The target is the leucine-responsive regulatory protein from Actinomycetes.

Target sequence: MELDELDRAILRELQKDARRTNRDLAAAVGVAPSTSLERVRSLRERGVLRGYRAEVDLEAIGRGIQAMISVRIRPPSRRNIEAFREWAARLPDTVGVFVTSGNKDFLLHVAVPDTDGLYAFVIDRLTERPEVADVETSVVYEHVRAPAIEPVRPPRPHTGDRGRGSRPG

Starting antibody Fv, with heavy (HC) and light (LC) chains each numbered sequentially: VH: QVQLVESGGGLVKPGGSLRLSCAASGFTFSDAWMSWVRQAPGKGLEWVGRILSKKYGYTTDYAAPVKGRFTFSRDDSKNTLYLQMSSLKTEDTALYYCTTRPTRRSYDDPYTYYWGQGTLVTVSS VL: DIQMTQSPSSLSASVGDRVTITCRASQSIDDYLNWYQQKPGKAPKFLIYAASRLHGGVPSRFRGSGSGTDFTLTISSLQPEDFATYYCQQLWNALKTFGQGTKVEIK

In silico complex, binder last:
Amino acid sequence: MELDELDRAILRELQKDARRTNRDLAAAVGVAPSTSLERVRSLRERGVLRGYRAEVDLEAIGRGIQAMISVRIRPPSRRNIEAFREWAARLPDTVGVFVTSGNKDFLLHVAVPDTDGLYAFVIDRLTERPEVADVETSVVYEHVRAPAIEPVRPPRPHTGDRGRGSRPG
Amino acid sequence: QVQLVESGGGLVKPGGSLRLSCAASGFTFSDAWMSWVRQAPGKGLEWVGRILSKKYGYTTDYAAPVKGRFTFSRDDSKNTLYLQMSSLKTEDTALYYCTTRPTRRSYDDPYTYYWGQGTLVTVSS
Amino acid sequence: DIQMTQSPSSLSASVGDRVTITCRASQSIDDYLNWYQQKPGKAPKFLIYAASRLHGGVPSRFRGSGSGTDFTLTISSLQPEDFATYYCQQLWNALKTFGQGTKVEIK
């Protein structure tokens, strides 16, 4: 089922502030509280709204250095790729894991206390692994995140009626 | 084929200095991390330290018994690893190996550690 | 520093015996453990990496197992060429410490 304008408004508001009461959400999108409650439930049941997360200032929790680390796996077998993904995702310093195409297999987002911590992660955790053939590290100076991501609008249906004519092919 | 050949060992008095070399061939030396491991006569293996590649700033790490007395360096144009030893002690008497795990370039390259034959350093009066 | 303790320090065995060597780390090292074989007068030979993965060309009678702090090298049926000293090495941190070695001798 496509997302209607109410769904889009609800998603926009929840991305900005997920801690809103349902009453405040309903007011913000111009519907009755029972309507917004049912729509949020529907968005969750459909898997569109996958959950809520706190956003933490990494520096405030002692992780003042962030990096993006590209990793090449050899041999690039399905078993090695899946094992590395699972292993990397459970490391304490890993913020996120991207499985990528091209000449890299992974892009890891990590957050460590200091440059010694980054050194230890890259050198001792990653490069010592037998399946890791190559790493490239980029220190992250700034991460800017969009406050809300809009759903893509479907193209206008091409069946716009001009009498009996359709768009020429 | 990978080869590591150590040289420069010999007899030296306590407090003296000695420079060991490790000539490397058969792999891309400039990409490889290099290590020294020693073995006192009749004893086990003891890790001495490592030097990283240029990509990682030639960073060095040393075992505590040698830190401040041993200095690793490398000349990538000559495919040669060096160990400068100073303030030598009798407990530094050992066969010194260089060792490496080369960077794998294709999925067919083996994951392995290569060792030289070692060069003997004897520290005695 | 991570201390690696091997047990036993030596053992006597006959061809065909099953041999078990243990290696214990002073802290968890995940699977960052190598095993080496060394014969007298020779450089060490790489056997096992990542605690349990055989290096190519190593006979299947060799088996590594364990993770965390406790690791085992097993030779299922000892052959004449297996009489040697075996070392574990941790690769968890920068200081790649070895165990003290286990000598496997002919009974």

All structures and effects on binding described here are computed rather than measured.

## Variant 1: HC L52->P

With HC L52->P, the modelled complex seems more loosely bound than the starting design, our first reference. The CDR-H2 leucine lies against target Y119 and I123, a hydrophobic patch on a helix, whereas proline makes no lasting contact. Hydrogen bonds appear elsewhere, to target E128 and D124, but apparently cannot make up for the lost packing. The leucine stays.

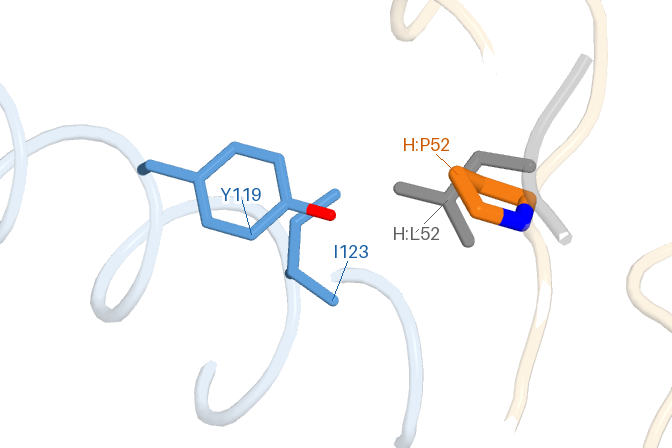
HC L52->P beside target Y119 and I123, with the old side chain gray, the new one orange and target residues blue. These views use one predicted model apiece and draw its polar contacts as dashes; the discussion ignores those that don't recur across predictions.

## Variant 2: HC L52->W and LC D30->W

Introduced together, HC L52->W and LC D30->W are a large setback for predicted binding. In the reference, the leucine covers target Y119 and I123, and the CDR-L1 aspartate hydrogen-bonds to target W87. The variant cannot be placed reliably on the target. Tryptophan may be too bulky at either site, but we cannot tell which, and both mutations are dropped.

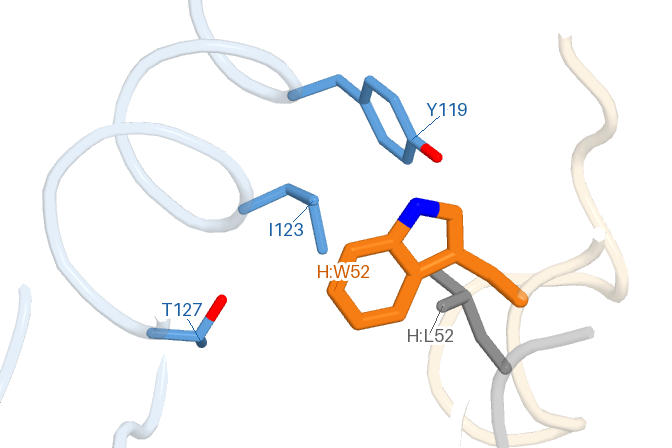
HC L52->W with target Y119, I123 and T127.

## Variant 3: HC K55->H and HC Y111->R

In silico, HC K55->H with HC Y111->R should lower affinity sharply. The CDR-H2 lysine forms a salt bridge with target D134 and a hydrogen bond to the V135 backbone, while the CDR-H3 tyrosine rests on target P130. Histidine is shorter and mostly neutral, and arginine offers no ring to lay against proline. Either could matter, but there is no trustworthy pose to check.

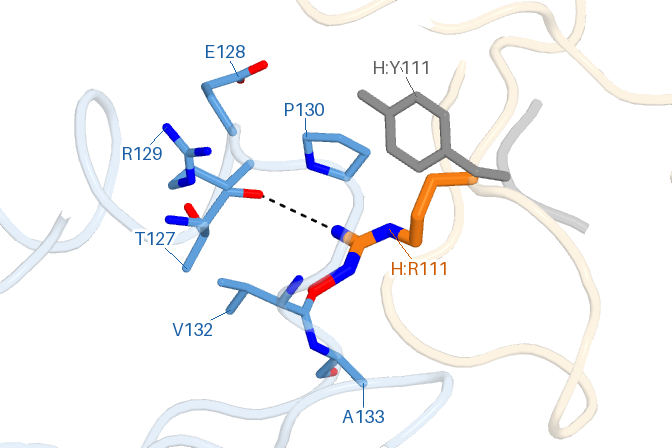
HC Y111->R with target T127 through P130, V132 and A133.

## Variant 4: LC A94->D

With LC A94->D, the complex is predicted to be far more loosely bound. This CDR-L3 alanine only grazes target D124, which already pairs with HC R50 and LC K96. No convincing pose emerges for the variant. My reading is that a carboxylate here repels the target's aspartate and disturbs those salt bridges, so even a marginal contact can restrict what a position accepts.

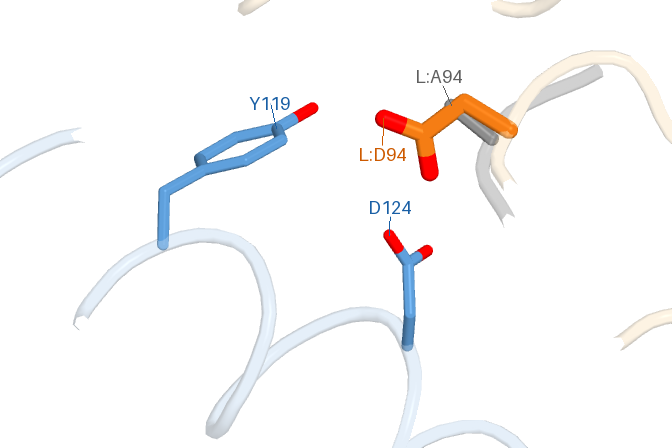
LC A94->D with target Y119 and D124, the variant laid onto the reference pose.

## Variant 5: HC Y111->G and LC Y32->T

In this binder, HC Y111->G and LC Y32->T are a major blow to computed binding. HC Y111 covers target P130, and LC Y32, in CDR-L1, lies along target R125, E128 and R129 while hydrogen-bonding to the R125 backbone. Neither replacement is likely to fill the space of a tyrosine. The new binding mode is unresolved, and the starting design remains the reference.

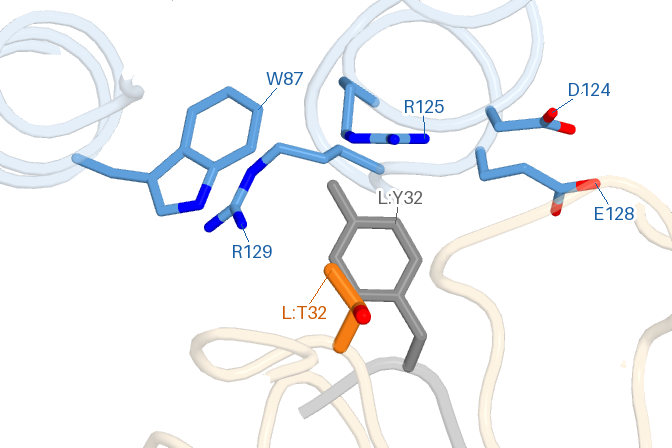
LC Y32->T with target W87, D124, R125, E128 and R129.

## Variant 6: HC T103->F

In silico, HC T103->F should raise affinity for the target. The CDR-H3 threonine hardly reaches target A133, whereas phenylalanine settles against target T127. The larger, nonpolar side chain probably buries surface that was going unused, and this seems to outweigh losing the salt bridge from LC D31 to target R129. This variant becomes the reference.

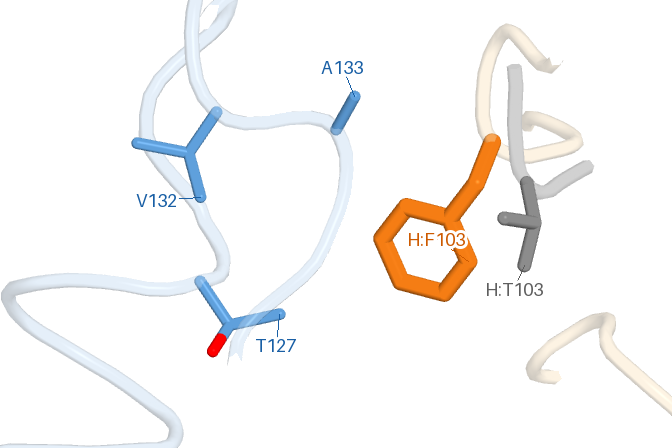
HC T103->F with target T127, V132 and A133.

## Variant 7: HC Y56->M

With HC Y56->M, the modelled complex seems much more loosely bound. In the new reference this CDR-H2 tyrosine sits on target I123 and V135, but with methionine the antibody finds no dependable placement. Hydrophobicity alone therefore looks insufficient, and the flat ring, its hydroxyl or both may be needed. The tyrosine is kept.

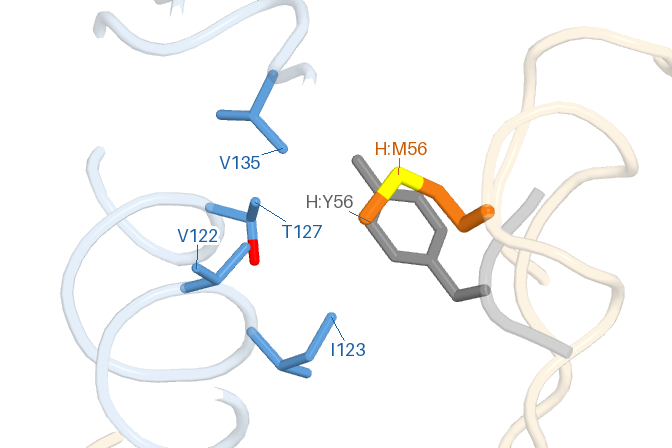
HC Y56->M with target V122, I123, T127 and V135.

## Variant 8: HC W33->V and LC W92->F

Introduced into the reference, HC W33->V and LC W92->F are an improvement for predicted binding. In CDR-H1, valine keeps the tryptophan's contact with target I123 but gives up T127. In CDR-L3, phenylalanine preserves both the packing and the main-chain hydrogen bond to target R125.

Nearby, HC Y56 now reaches target Y119 and V122, and HC R101 gains a hydrogen bond to target T127. Meanwhile HC K55 lets go of target D134 and V135, and HC R104 loses its bond to the target's R74 backbone. Less bulk may let the antibody sit better on the helix, though neither mutation can be credited alone. Both join HC F103 in the new reference.

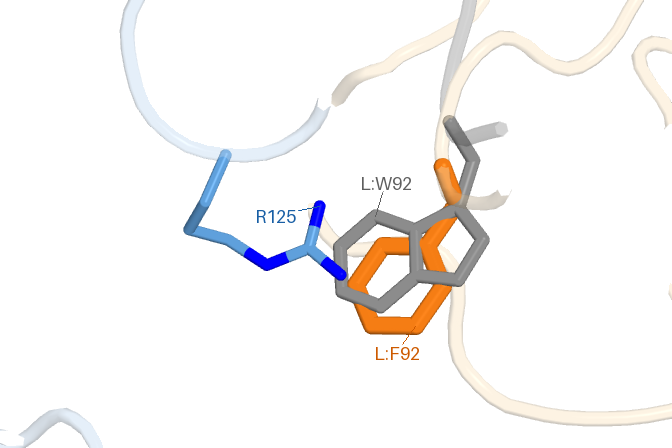
LC W92->F with target R125.

## Variant 9: HC Y56->D

HC Y56->D is expected to lower affinity greatly. The tyrosine now spans target Y119, V122 and I123, a nonpolar surface poorly suited to a carboxylate. The variant adopts a different pose, in which the aspartate hydrogen-bonds to target W87 and pairs with target R125. Those contacts look attractive locally, but they seem a poor exchange for the original fit, and the reference stands.

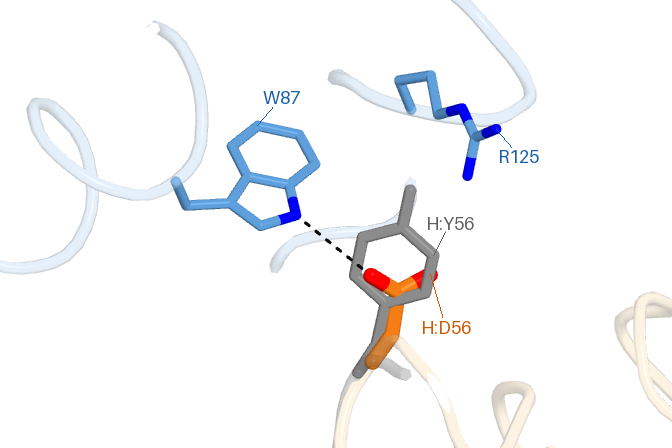
HC Y56->D with target W87 and R125, the old binder laid onto the new pose.

## Variant 10: HC Y56->S

With HC Y56->S, the computed complex seems far more loosely bound. Serine retains a hydroxyl but is too short to cover target Y119, V122 and I123, and the antibody's position becomes uncertain. Taken with methionine and aspartate, this suggests that the site depends on the size and shape of tyrosine.

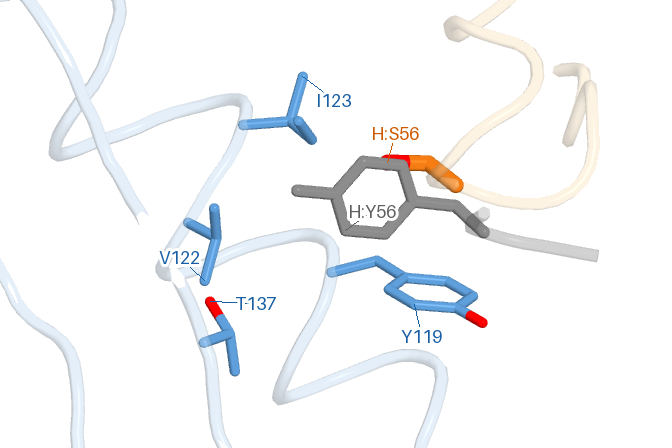
HC Y56->S with target Y119, V122, I123 and T137.

## Variant 11: HC Y113->L

In this binder, HC Y113->L is a setback for modelled binding. The CDR-H3 tyrosine hydrogen-bonds to target E128, which leucine cannot do, and no stable contact replaces that bond. HC Y111 also shifts its hydrogen bond from that glutamate's side chain to its backbone, and HC R101 loses part of its grip on target T127. HC Y113 thus appears to support a local polar network, and it is retained.

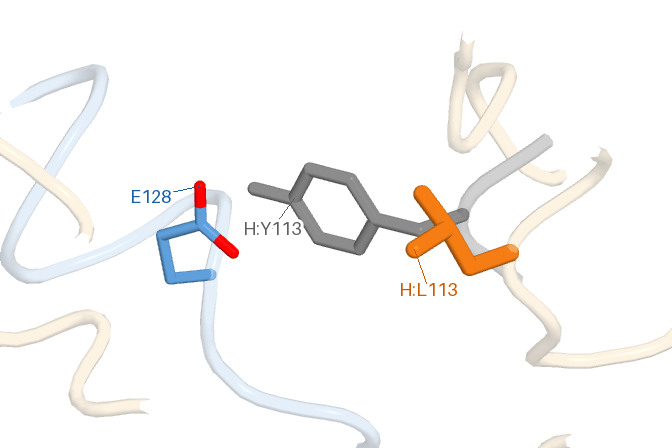
HC Y113->L with target E128.

## Variant 12: HC Y56->R and HC Y111->F

In silico, HC Y56->R with HC Y111->F should weaken affinity severely. Arginine brings a charge to the position that covers target Y119, V122 and I123. Phenylalanine could still lie against target E128 and P130, but lacks the hydroxyl that bonds to the glutamate. No reliable pose is found. The earlier HC Y56 mutations suggest that the arginine could explain the drop by itself, leaving the cost of the hydroxyl unknown.

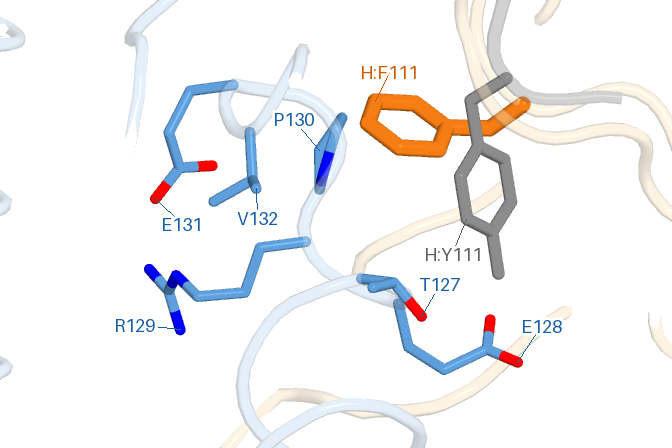
HC Y111->F with target T127 through V132, the variant laid onto the reference pose.

## Variant 13: LC R53->K

With LC R53->K, the complex is predicted to be about as tightly bound as before. Both side chains lean on target P130 from CDR-L2, so the contact probably needs nothing specific to arginine's guanidinium group. With no clear gain, the reference keeps arginine.

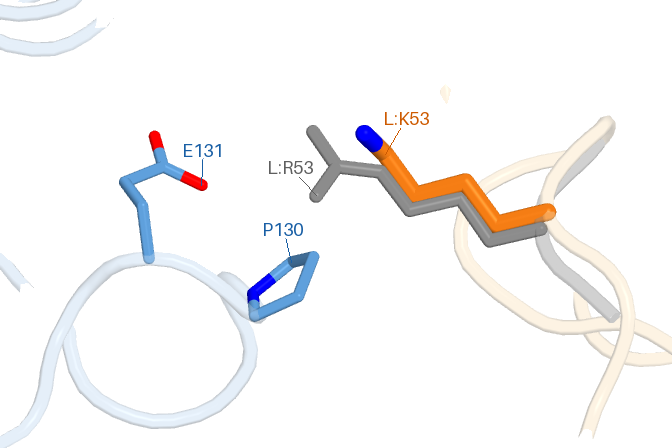
LC R53->K with target P130 and E131.

## Variant 14: HC R50->K and HC Y107->E

Introduced together, HC R50->K and HC Y107->E set predicted binding back. Lysine keeps the charge of the CDR-H2 arginine yet loses its salt bridge to target D124, perhaps for lack of reach. In CDR-H3, the tyrosine's contact with target R74 gives way to glutamate against target P75. HC K55 regains the target's V135 backbone, but HC V33 leaves target I123 and HC R101 loses contacts with target T127. The effects cannot be separated, and neither mutation is kept.

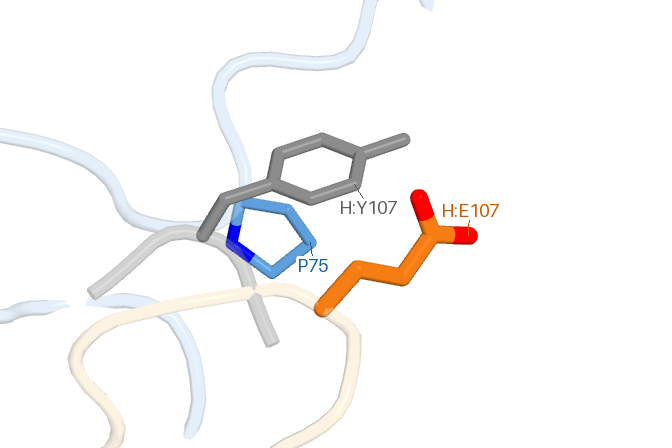
HC Y107->E with target P75, the old binder laid onto the new pose.

## Variant 15: LC Y32->L and LC Y49->F

LC Y32->L with LC Y49->F is expected to lower affinity. Leucine still touches target E128 and R129, but loses both the packing and the backbone hydrogen bond at target R125. The framework phenylalanine rests on target P130 as the tyrosine did. That makes LC Y32->L the likelier cause, although it is not isolated, and HC R101 also stops packing against target T127. The reference is unchanged.

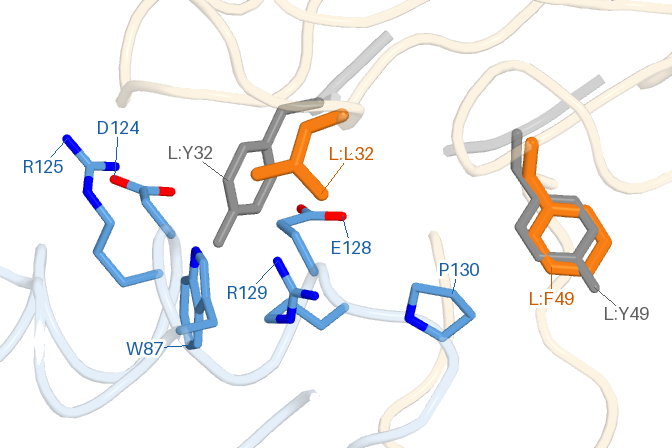
LC Y32->L and LC Y49->F with target W87, D124, R125, E128, R129 and P130.

## Variant 16: HC R50->S and HC R104->W

With HC R50->S and HC R104->W, the modelled complex seems much more loosely bound. Serine cannot replace the salt bridge to target D124. The CDR-H3 arginine hydrogen-bonds to the backbone of target T127, R129, P130 and V132, a job that suits a guanidinium group, whereas tryptophan simply lies against target D134. Hydrogen bonds from HC R101 and HC Y111 go too. Both mutations plausibly contribute, and both are discarded.

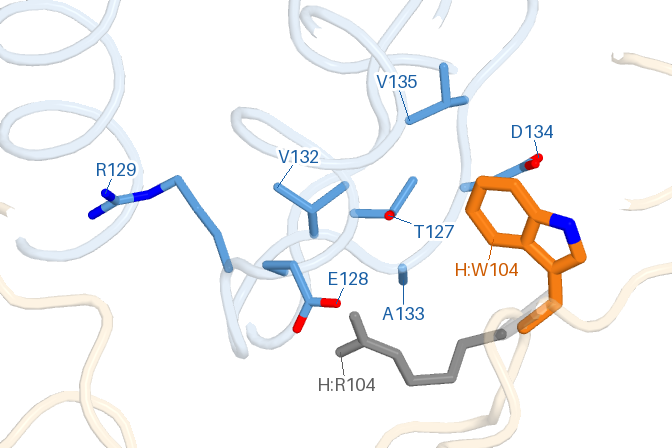
HC R104->W with target T127 through R129 and V132 through V135.

## Variant 17: HC Y56->F and HC Y113->D

In this binder, HC Y56->F and HC Y113->D are a large setback for computed binding. Phenylalanine still covers target Y119, V122 and I123, consistent with a ring suiting that patch. Aspartate loses the hydrogen bond to target E128 and may repel it. Elsewhere, HC L52 leaves target Y119, HC R101 loses its hydrogen bonds to target T127, and LC R53 approaches the like-charged target R129. I suspect the aspartate, but cannot rule out a role for the HC Y56 hydroxyl. Neither mutation is kept.

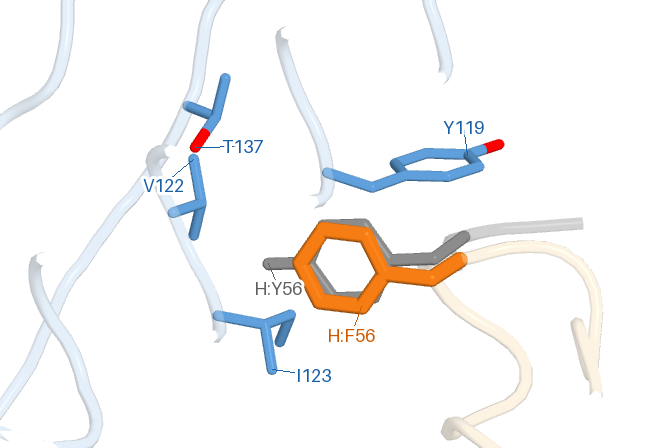
HC Y56->F with target Y119, V122, I123 and T137.

## The best design and what the target favors

Variant 8 is the best overall, carrying HC T103->F, HC W33->V and LC W92->F. Its predicted binding is far better than the starting design's, though confidence in the modelled interface is only moderate.

Final sequence: VH: QVQLVESGGGLVKPGGSLRLSCAASGFTFSDAVMSWVRQAPGKGLEWVGRILSKKYGYTTDYAAPVKGRFTFSRDDSKNTLYLQMSSLKTEDTALYYCTTRPFRRSYDDPYTYYWGQGTLVTVSS VL: DIQMTQSPSSLSASVGDRVTITCRASQSIDDYLNWYQQKPGKAPKFLIYAASRLHGGVPSRFRGSGSGTDFTLTISSLQPEDFATYYCQQLFNALKTFGQGTKVEIK

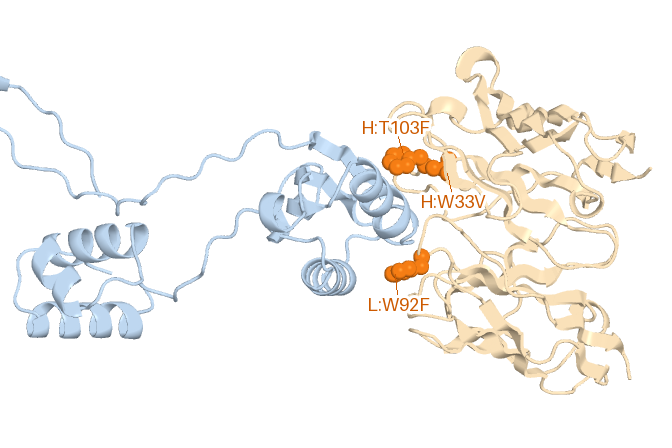
The whole final complex, with the target pale blue, the binder pale orange and the side chains that differ from the start as orange spheres.

The predictions favor a binder that follows the target from Y119 along the helix into the loop around P130. Over target Y119, V122 and I123, they prefer tyrosine at HC 56 with leucine at HC 52 beside it. Phenylalanine at HC 103 adds cover over target T127 and V135, while valine at HC 33 and phenylalanine at LC 92 are favored over tryptophans as a pair.

The polar sites appear to want well-placed donors. Target D124 pairs with HC R50 and LC K96, target E128 takes HC R101 and the hydroxyls of HC Y111 and HC Y113, and the target backbone is held by HC R104 and LC Y32. Of these binder residues only HC Y113 is mutated alone, so the case for the others rests on contacts and, for some, paired mutations.

The predictions argue against acid at LC 94, proline at HC 52, nonaromatic residues at HC 56, and stripping donors from the polar network. They are more forgiving at LC 53, where lysine does about as well as arginine, and the starting salt bridges from HC K55 and LC D31 can be lost while predicted binding improves.